Fitting a nanobody to a SWIM-type domain

How can a binder cover a surface that mixes aromatic rings, charged side chains and exposed backbone, when burying a polar group costs it its hydrogen bonds to water? This is the problem posed by a site on a SWIM-type domain-containing protein from Frigoriglobus tundricola. Every structure and outcome here is predicted, and none is measured.

Target: MSATFTGVLPARKSSKHSAIQWRPVTDDTHVAGVLTIHTDRASVAYTVSEFPTDWPGRGFLLAKETAGTEPESERYSVFCAAAGPWGDTCDCKGFTYKATCKHVDAVRALVGNAWL

Starting nanobody: QVQLQESGGGLVMTGGSLRLSCAVSGRVDSNMNMAWFRQAPGKEREFVSGMRWSGDSTYSADSVKDRFTISRDKTKNTVYLQMNSLKPEDTAVYYCAAYELRRDRSTDTPKLRSYWGQGTQVTVSS

Folding the sequences together gives this model.
């Protein structure tokens, strides 16, 4: 029986409050769980897997569960730096422009709560 | 590909200052993270200070946060580390480093690509 965890992401100047749900998966060697991010416009679910990194930190791949016809545009890589949030990065457009995004915020919430 | 080359190391007395430079050549992505690390003999490499190439936010390890400042000059493709109030425990080889998220062409999977300079020695004498 898997549990579902819930949390709220910090408000940002350019975005509304977001909520998250996390459902860990224990029967898959590559997928750690399913992350759902709720915004005022949509709820989007991602499978989350971890990939190894040479730098101190943890790398995660977020793949949309119901992705459309463009698989690469529906995947986002997130890096959480061991030294702290300054070194976090994501390959989404929002992060490229603002150095913040819902994907980094959500993954940091999962890591900070030890759900990852 | 990105290449990094440090310069500006040397011998300095306790309380002195040095400015390290890191020349960046090759293609630099706006999301690339730049950092300085250091490694003293017999110790593990440790983070010193970092910033994004495209941003102004910086972060430094607690041991140096009031004394060291990272900066960069995009027109010279150079990253700097200004080191003030140096102490003997700052003695180390200092490395310029960078990382970015990339897709590995051979496996089509996400990879954190990292780049390292060869290092520059800083020695702080009593």
């Amino acid at each position: 029986m898997s549990a579902t965890f819930t949390g709220v992401l910090p408000a940002r100047k350019s975005s509304k409050h977001s909520a998250i749900q996390w459902r860990p998966v224990t029967d898959d060697t590559h997928v750690a769980g399913v992350l759902t991010i709720h915004t005022d416009r949509a709820s989007v679910a991602y499978t989350v897997s971890e990939f190894p990194t040479d730098w101190p930190g943890r790398g995660f791949l977020l793949a949309k569960e119901t992705a459309g016809t463009e698989p690469e545009s529906e995947r986002y890589s997130v890096f959480c730096a061991a030294a702290g949030p300054w070194g976090d990065t994501c390959d989404c457009k929002g992060f490229t422009y603002k150095a913040t995004c819902k994907h980094v915020d959500a993954v940091r919430a999962l890591v900070g709560n030890a759900w990852l | 590909q990105v290449q990094l080359q440090e310069s500006g190391g040397g011998l300095v007395m306790t309380g002195g200052s040095l400015r390290l430079s890191c020349a960046v050549s090759g293609r630099v992505d706006s999301n690339m993270n730049m950092a300085w690390f250091r490694q003293a003999p017999g110790k593990e490499r440790e983070f010193v200070s970092g910033m994004r190439w495209s941003g102004d936010s910086t972060y430094s390890a607690d041991s140096v946060k009031d004394r060291f400042t990272i900066s960069r000059d995009k027109t010279k493709n150079t990253v700097y580390l200004q080191m003030n109030s140096l102490k003997p425990e700052d003695t180390a080889v200092y490395y310029c480093a960078a990382y970015e998220l990339r897709r590995d062409r051979s496996t089509d999977t996400p990879k954190l690509r990292s780049y390292w300079g060869q290092g520059t020695q800083v020695t702080v004498s009593s």

Numbering runs sequentially along each chain and follows no antibody scheme. All substitutions are in the binder, and each variant is built on and compared with the current lead.

Binder Gly55 in CDR2 has no steady target contact, and Lys111 in CDR3 grazes target Phe51. What happens to affinity when Gly55Ile and Lys111Ser are introduced?

Result: Predicted affinity rises, and both substitutions enter the current lead. Ile55 brushes target Ala99, while Ser111 still grazes Phe51. Such light contacts explain little, and neither substitution can be credited alone.

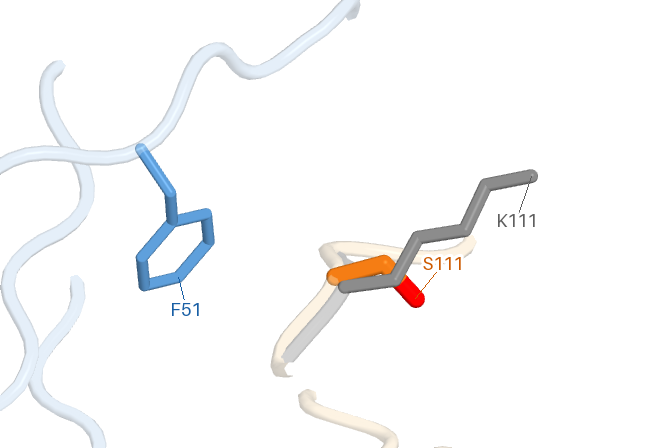
Lys111Ser beside target Phe51, with the old side chain gray, the new one orange and the target blue. Dashes in these pictures mark polar contacts in a single prediction; only those that persist from model to model count as bonds in the text.

Binder Tyr59 in CDR2 rests against target Trp86. What happens to binding with Tyr59Ile?

Result: Predicted binding stays about level, and Tyr59 remains. Isoleucine also meets Trp86, suggesting that this contact needs no ring.

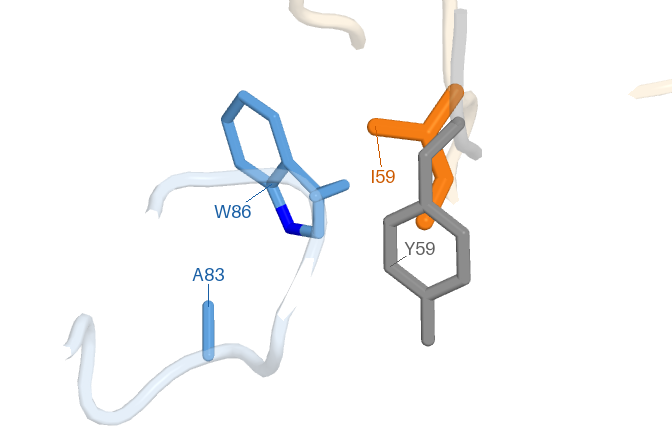
Tyr59Ile with target Ala83 and Trp86.

Binder Tyr99 in CDR3 contacts target Trp55, Phe79 and Gly87, hydrogen-bonding to the Gly87 backbone. Does Tyr99His leave binding increased, decreased or unchanged?

Result: Decreased, in the prediction. Histidine keeps both aromatic partners but loses Gly87, probably because it is shorter. A new hydrogen bond from binder Asn33 to target Thr89 apparently cannot compensate.

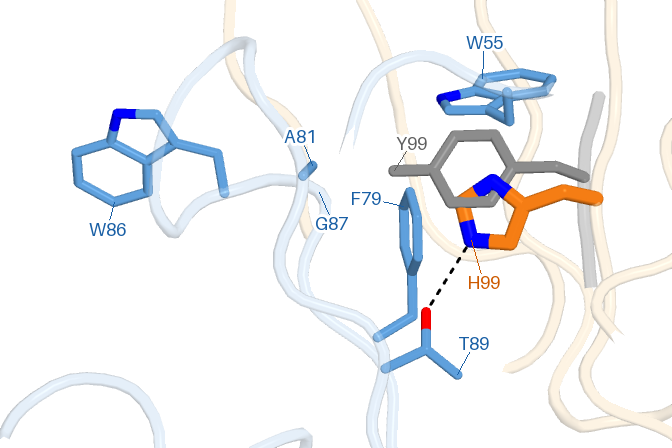
Tyr99His with target Trp55, Phe79 and Gly87.

Binder Ser30 in CDR1 just reaches target Thr96. How does affinity respond to Ser30Tyr?

Result: Computed affinity holds roughly steady, so Ser30 stays. Tyrosine lies more fully against Thr96, but the added contact seems to be worth little.

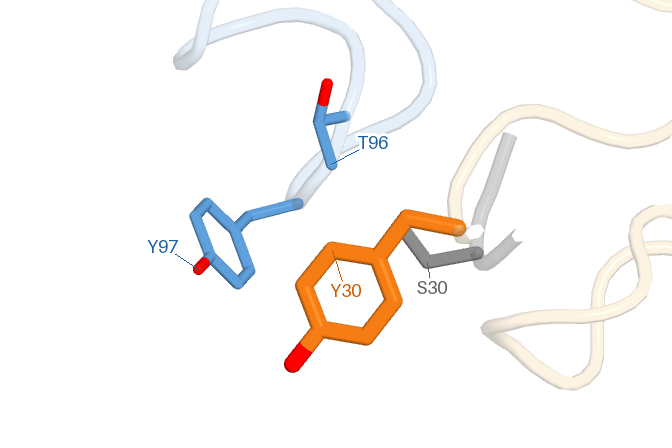
Ser30Tyr with target Thr96 and Tyr97.

Binder Asn33 in CDR1 skims target Trp86, Gly87 and Thr89, while Tyr99 spans target Trp55, Phe79 and Gly87. What happens to binding with Asn33Thr and Tyr99Val together?

Result: Predicted binding deteriorates sharply. Thr33 has no steady contact, Val99 keeps only Trp55, and binder Phe47 leaves target Trp86. Losing tyrosine's reach is a plausible cause, though the two effects cannot be separated.

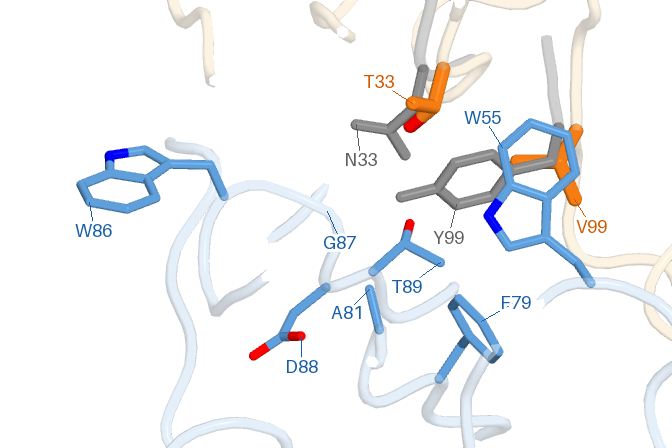
Tyr99Val and Asn33Thr with target Trp55, Phe79, Trp86 and Gly87.

Binder Leu101 in CDR3 sits against target Ser77, Val78, Phe79, Thr89 and Cys90. Is binding increased, decreased or unchanged by Leu101Lys?

Result: Greatly decreased, by prediction, with no reliable placement of the binder. This patch of strand and loop probably resists burying a charge.

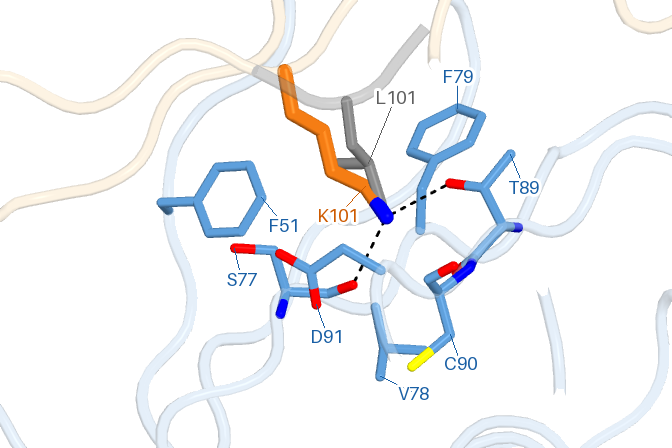
Leu101Lys with target Ser77, Phe79 and Cys90.

In CDR3, binder Asp108 forms a salt bridge with target Arg75, and Leu112 contacts target Thr53, Trp55 and Phe79. What do Asp108Phe and Leu112Phe do to affinity?

Result: Modelled affinity falls. Phe108 trades the salt bridge for contact with target Pro71 and Glu72, while Phe112 keeps leucine's partners. The lost charge pair, the added bulk or both may be responsible.

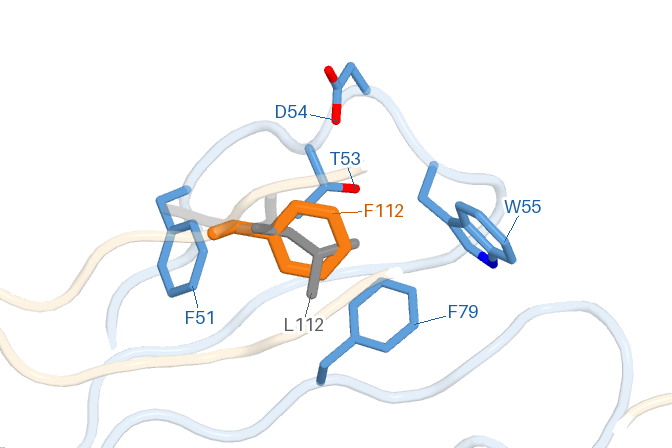
Leu112Phe with target Thr53, Trp55 and Phe79.

Binder Leu101 covers the target strand from Ser77 to Phe79, along with Thr89 and Cys90. What happens to binding with Leu101Ser?

Result: Predicted binding deteriorates severely, and the bound arrangement is uncertain. Since both small serine and long lysine fail, the patch seems to need nonpolar bulk.

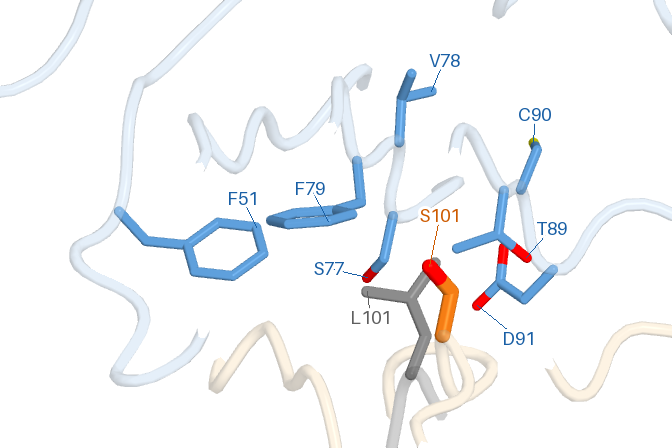
Leu101Ser with target Ser77, Val78 and Thr89.

Binder Asn31 in CDR1 touches and hydrogen-bonds to target Thr96. Does Asn31Thr leave binding increased, decreased or unchanged?

Result: Increased, in the prediction, and Thr31 joins the current lead. Its backbone bonds to target Thr89 and it contacts target Asp91, while binder Asn33 gains a bond to the target Gly87 backbone. The compact, branched side chain may let CDR1 settle more favorably.

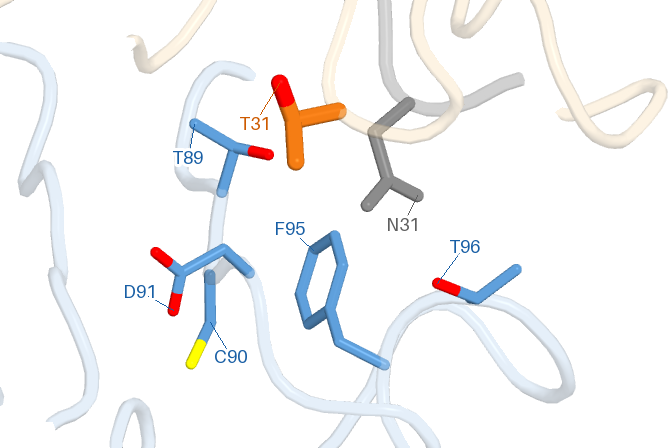
Asn31Thr with target Thr89, Asp91 and Thr96.

Binder Ser114 in CDR3 lies against target Trp55. What happens to affinity when Ser114Met is introduced?

Result: Predicted affinity falls steeply. Methionine keeps Trp55 and adds target Asp54, but binder Asn33 and Arg103 lose their hydrogen bonds to target Gly87 and Ser77, respectively. The longer side chain may push the binder out of position.

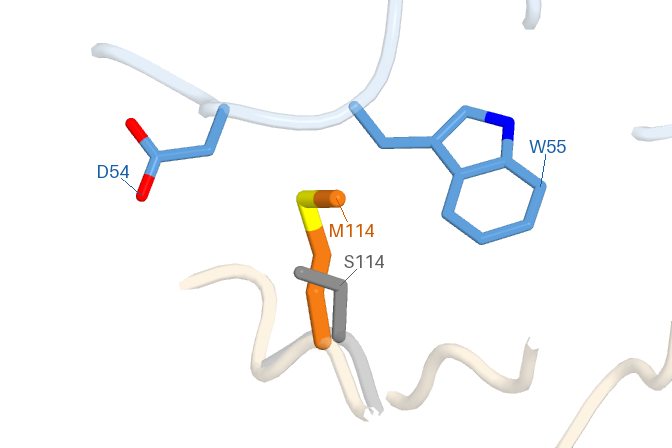
Ser114Met with target Asp54 and Trp55.

Binder Tyr99 still links target Trp55 and Phe79 with the Gly87 backbone. How does binding fare with Tyr99Pro?

Result: Computed binding deteriorates greatly. Proline reaches only Trp55. As with valine, the Phe79 contact and Gly87 bond are both gone, which may explain why histidine, keeping Phe79, costs less.

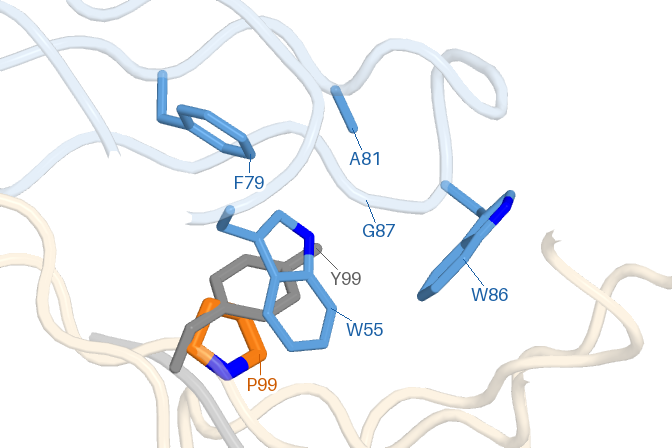
Tyr99Pro with target Trp55, Phe79 and Gly87.

Binder Thr31 engages target Thr89 and Asp91. Is binding increased, decreased or unchanged by Thr31Phe?

Result: Strongly decreased, as modelled. Phe31 leaves both partners for target Thr96, and binder Arg52 and Ile55 lose target Ala99. The ring is probably too large to sit where threonine does.

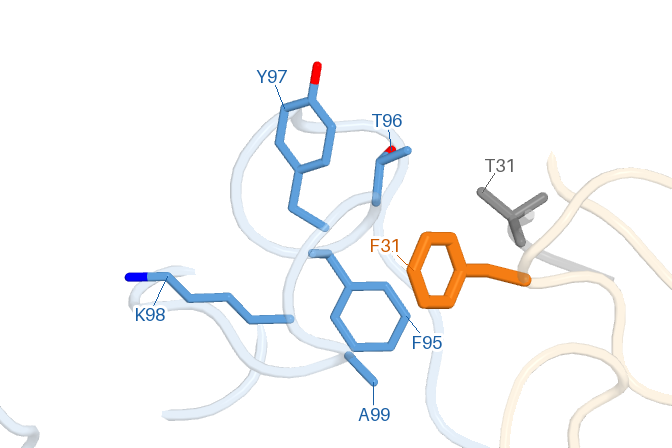
Thr31Phe with target Phe95, Thr96 and Ala99, the old binder overlaid on the new pose.

Binder Leu112 nestles among target Thr53, Trp55 and Phe79. What does Leu112Tyr do to affinity?

Result: Predicted affinity falls sharply. Tyrosine contacts target Phe51 and Thr53 and hydrogen-bonds to Asp54 and the Trp55 backbone, but loses Phe79. Binder Thr31 and Asn33 also lose their bonds, suggesting that accommodating the ring disturbs the wider fit.

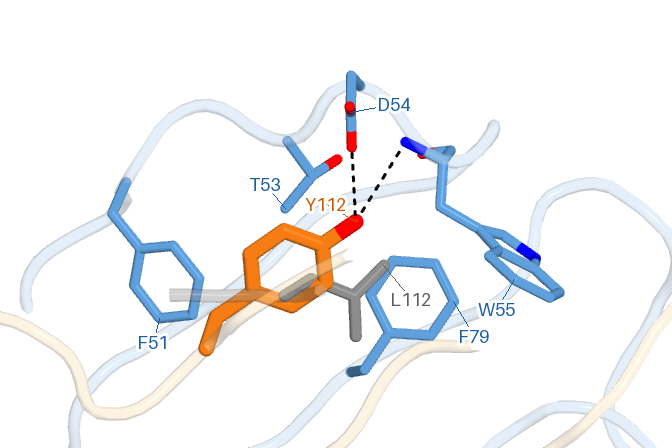
Leu112Tyr with target Phe51, Asp54 and Trp55.

Binder Arg52 in CDR2 bonds to the backbone of target Pro85, Trp86 and Asp88 and contacts Phe95 and Ala99. Binder Asp108 pairs with target Arg75. What happens to binding with Arg52Tyr and Asp108Thr?

Result: Predicted binding deteriorates. Tyr52 contacts target Trp86, Phe95 and Ala99 and bonds to the Gly87 and Asp88 backbone, while Thr108 only grazes Arg75. Losing either arginine's hydrogen-bond donors or the salt bridge could explain the decline.

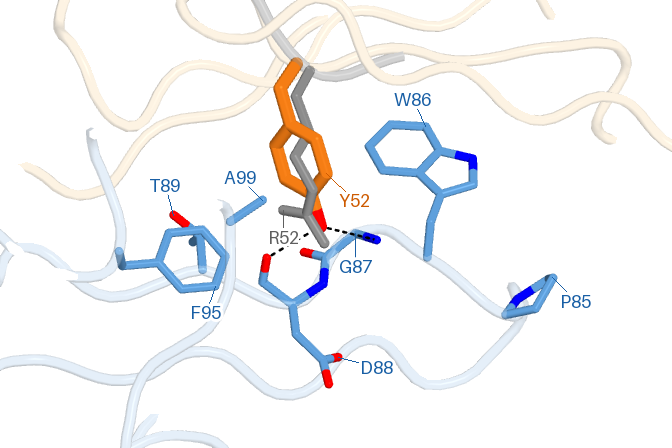
Arg52Tyr with target Trp86, Asp88 and Phe95.

Binder Leu112 remains against target Thr53, Trp55 and Phe79. Does Leu112Phe alone leave binding increased, decreased or unchanged?

Result: Greatly decreased, by prediction. The local partners persist, but binder Thr31 and Asn33 lose their bonds, as with tyrosine. Ring bulk is thus a likelier problem than tyrosine's hydroxyl.

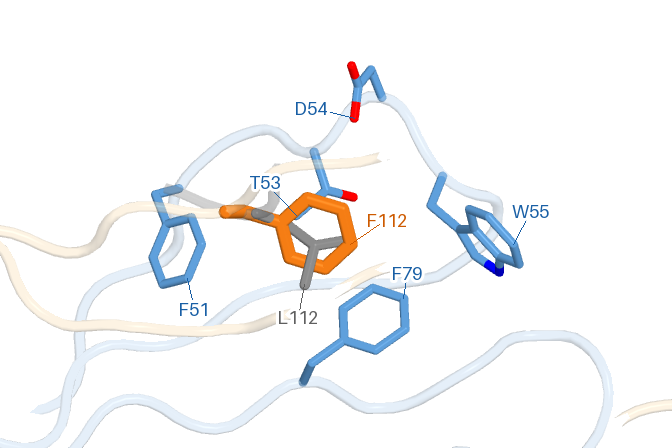
Leu112Phe with target Thr53, Trp55 and Phe79.

Binder Pro110 in CDR3 rests on target strand residues Phe51 and Leu61. How does affinity respond to Pro110Met?

Result: Computed affinity falls steeply, and no dependable bound structure emerges. Methionine is also nonpolar, so proline's compact shape or its restraint of the loop probably matters.

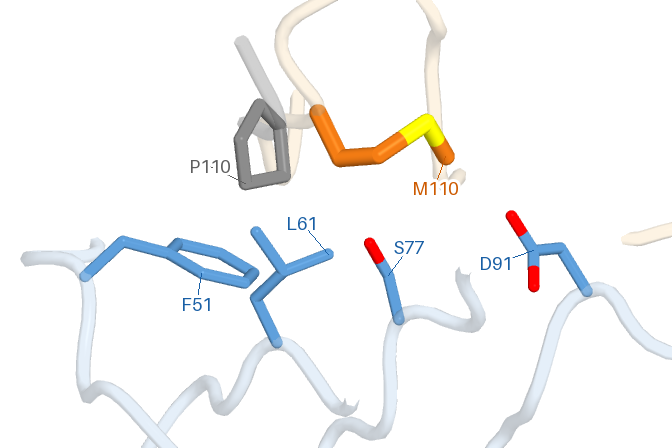
Pro110Met with target Phe51 and Leu61.

Binder Asn33 hydrogen-bonds to the target Gly87 backbone. What happens to binding with Asn33Val?

Result: Predicted binding improves, and Val33 joins the current lead. Valine gives up the bond and only skims target Trp86, Gly87 and Thr89, so contacts do not explain the gain. It may be less costly to bury than an amide.

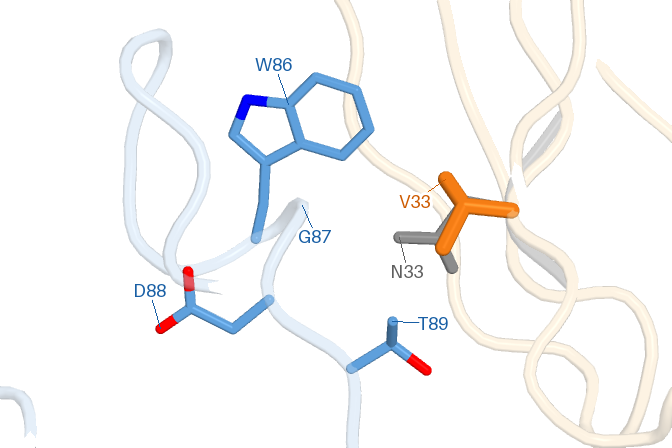
Asn33Val with target Trp86, Gly87 and Thr89.

Binder Val33 lightly touches target Trp86, Gly87 and Thr89. Is binding increased, decreased or unchanged by Val33Ile?

Result: Essentially unchanged, as predicted, so valine stays. Isoleucine sits closer against Gly87, and its extra carbon seems merely tolerated.

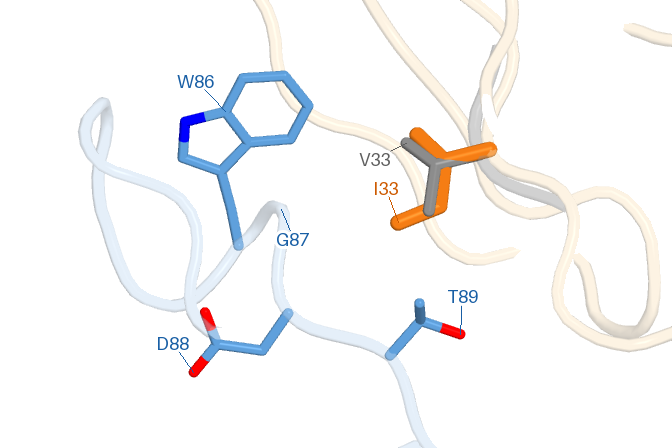
Val33Ile with target Trp86, Gly87 and Thr89.

The best design carries Asn31Thr, Asn33Val, Gly55Ile and Lys111Ser. Its interface is modelled with confidence, and it is predicted to bind far better than the starting nanobody.

Final sequence: QVQLQESGGGLVMTGGSLRLSCAVSGRVDSTMVMAWFRQAPGKEREFVSGMRWSIDSTYSADSVKDRFTISRDKTKNTVYLQMNSLKPEDTAVYYCAAYELRRDRSTDTPSLRSYWGQGTQVTVSS

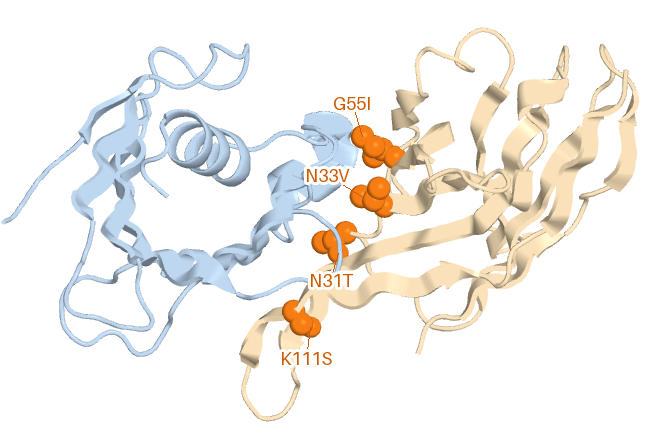
The final complex, with the target pale blue, the binder pale orange and the changed side chains as orange spheres.

The predictions favor a closely fitted, largely nonpolar CDR3. Binder Tyr99 supplies a ring for target Trp55 and Phe79 and a hydrogen bond for Gly87. Binder Leu101, Pro110 and Leu112 cover the neighboring strands and loops, and position 114 does better small. In CDR1, compact, branched Thr31 and Val33 are preferred. Binder Arg52, against target backbone, and Asp108, against target Arg75, seem worth keeping, although their evidence, like that for Ile55 and Ser111, comes only from paired substitutions. Binder positions 30 and 59 allow some latitude. The predictions disfavor polar side chains at binder position 101, shorter ones at 99, rings at 31 or 112, and methionine at 110 or 114.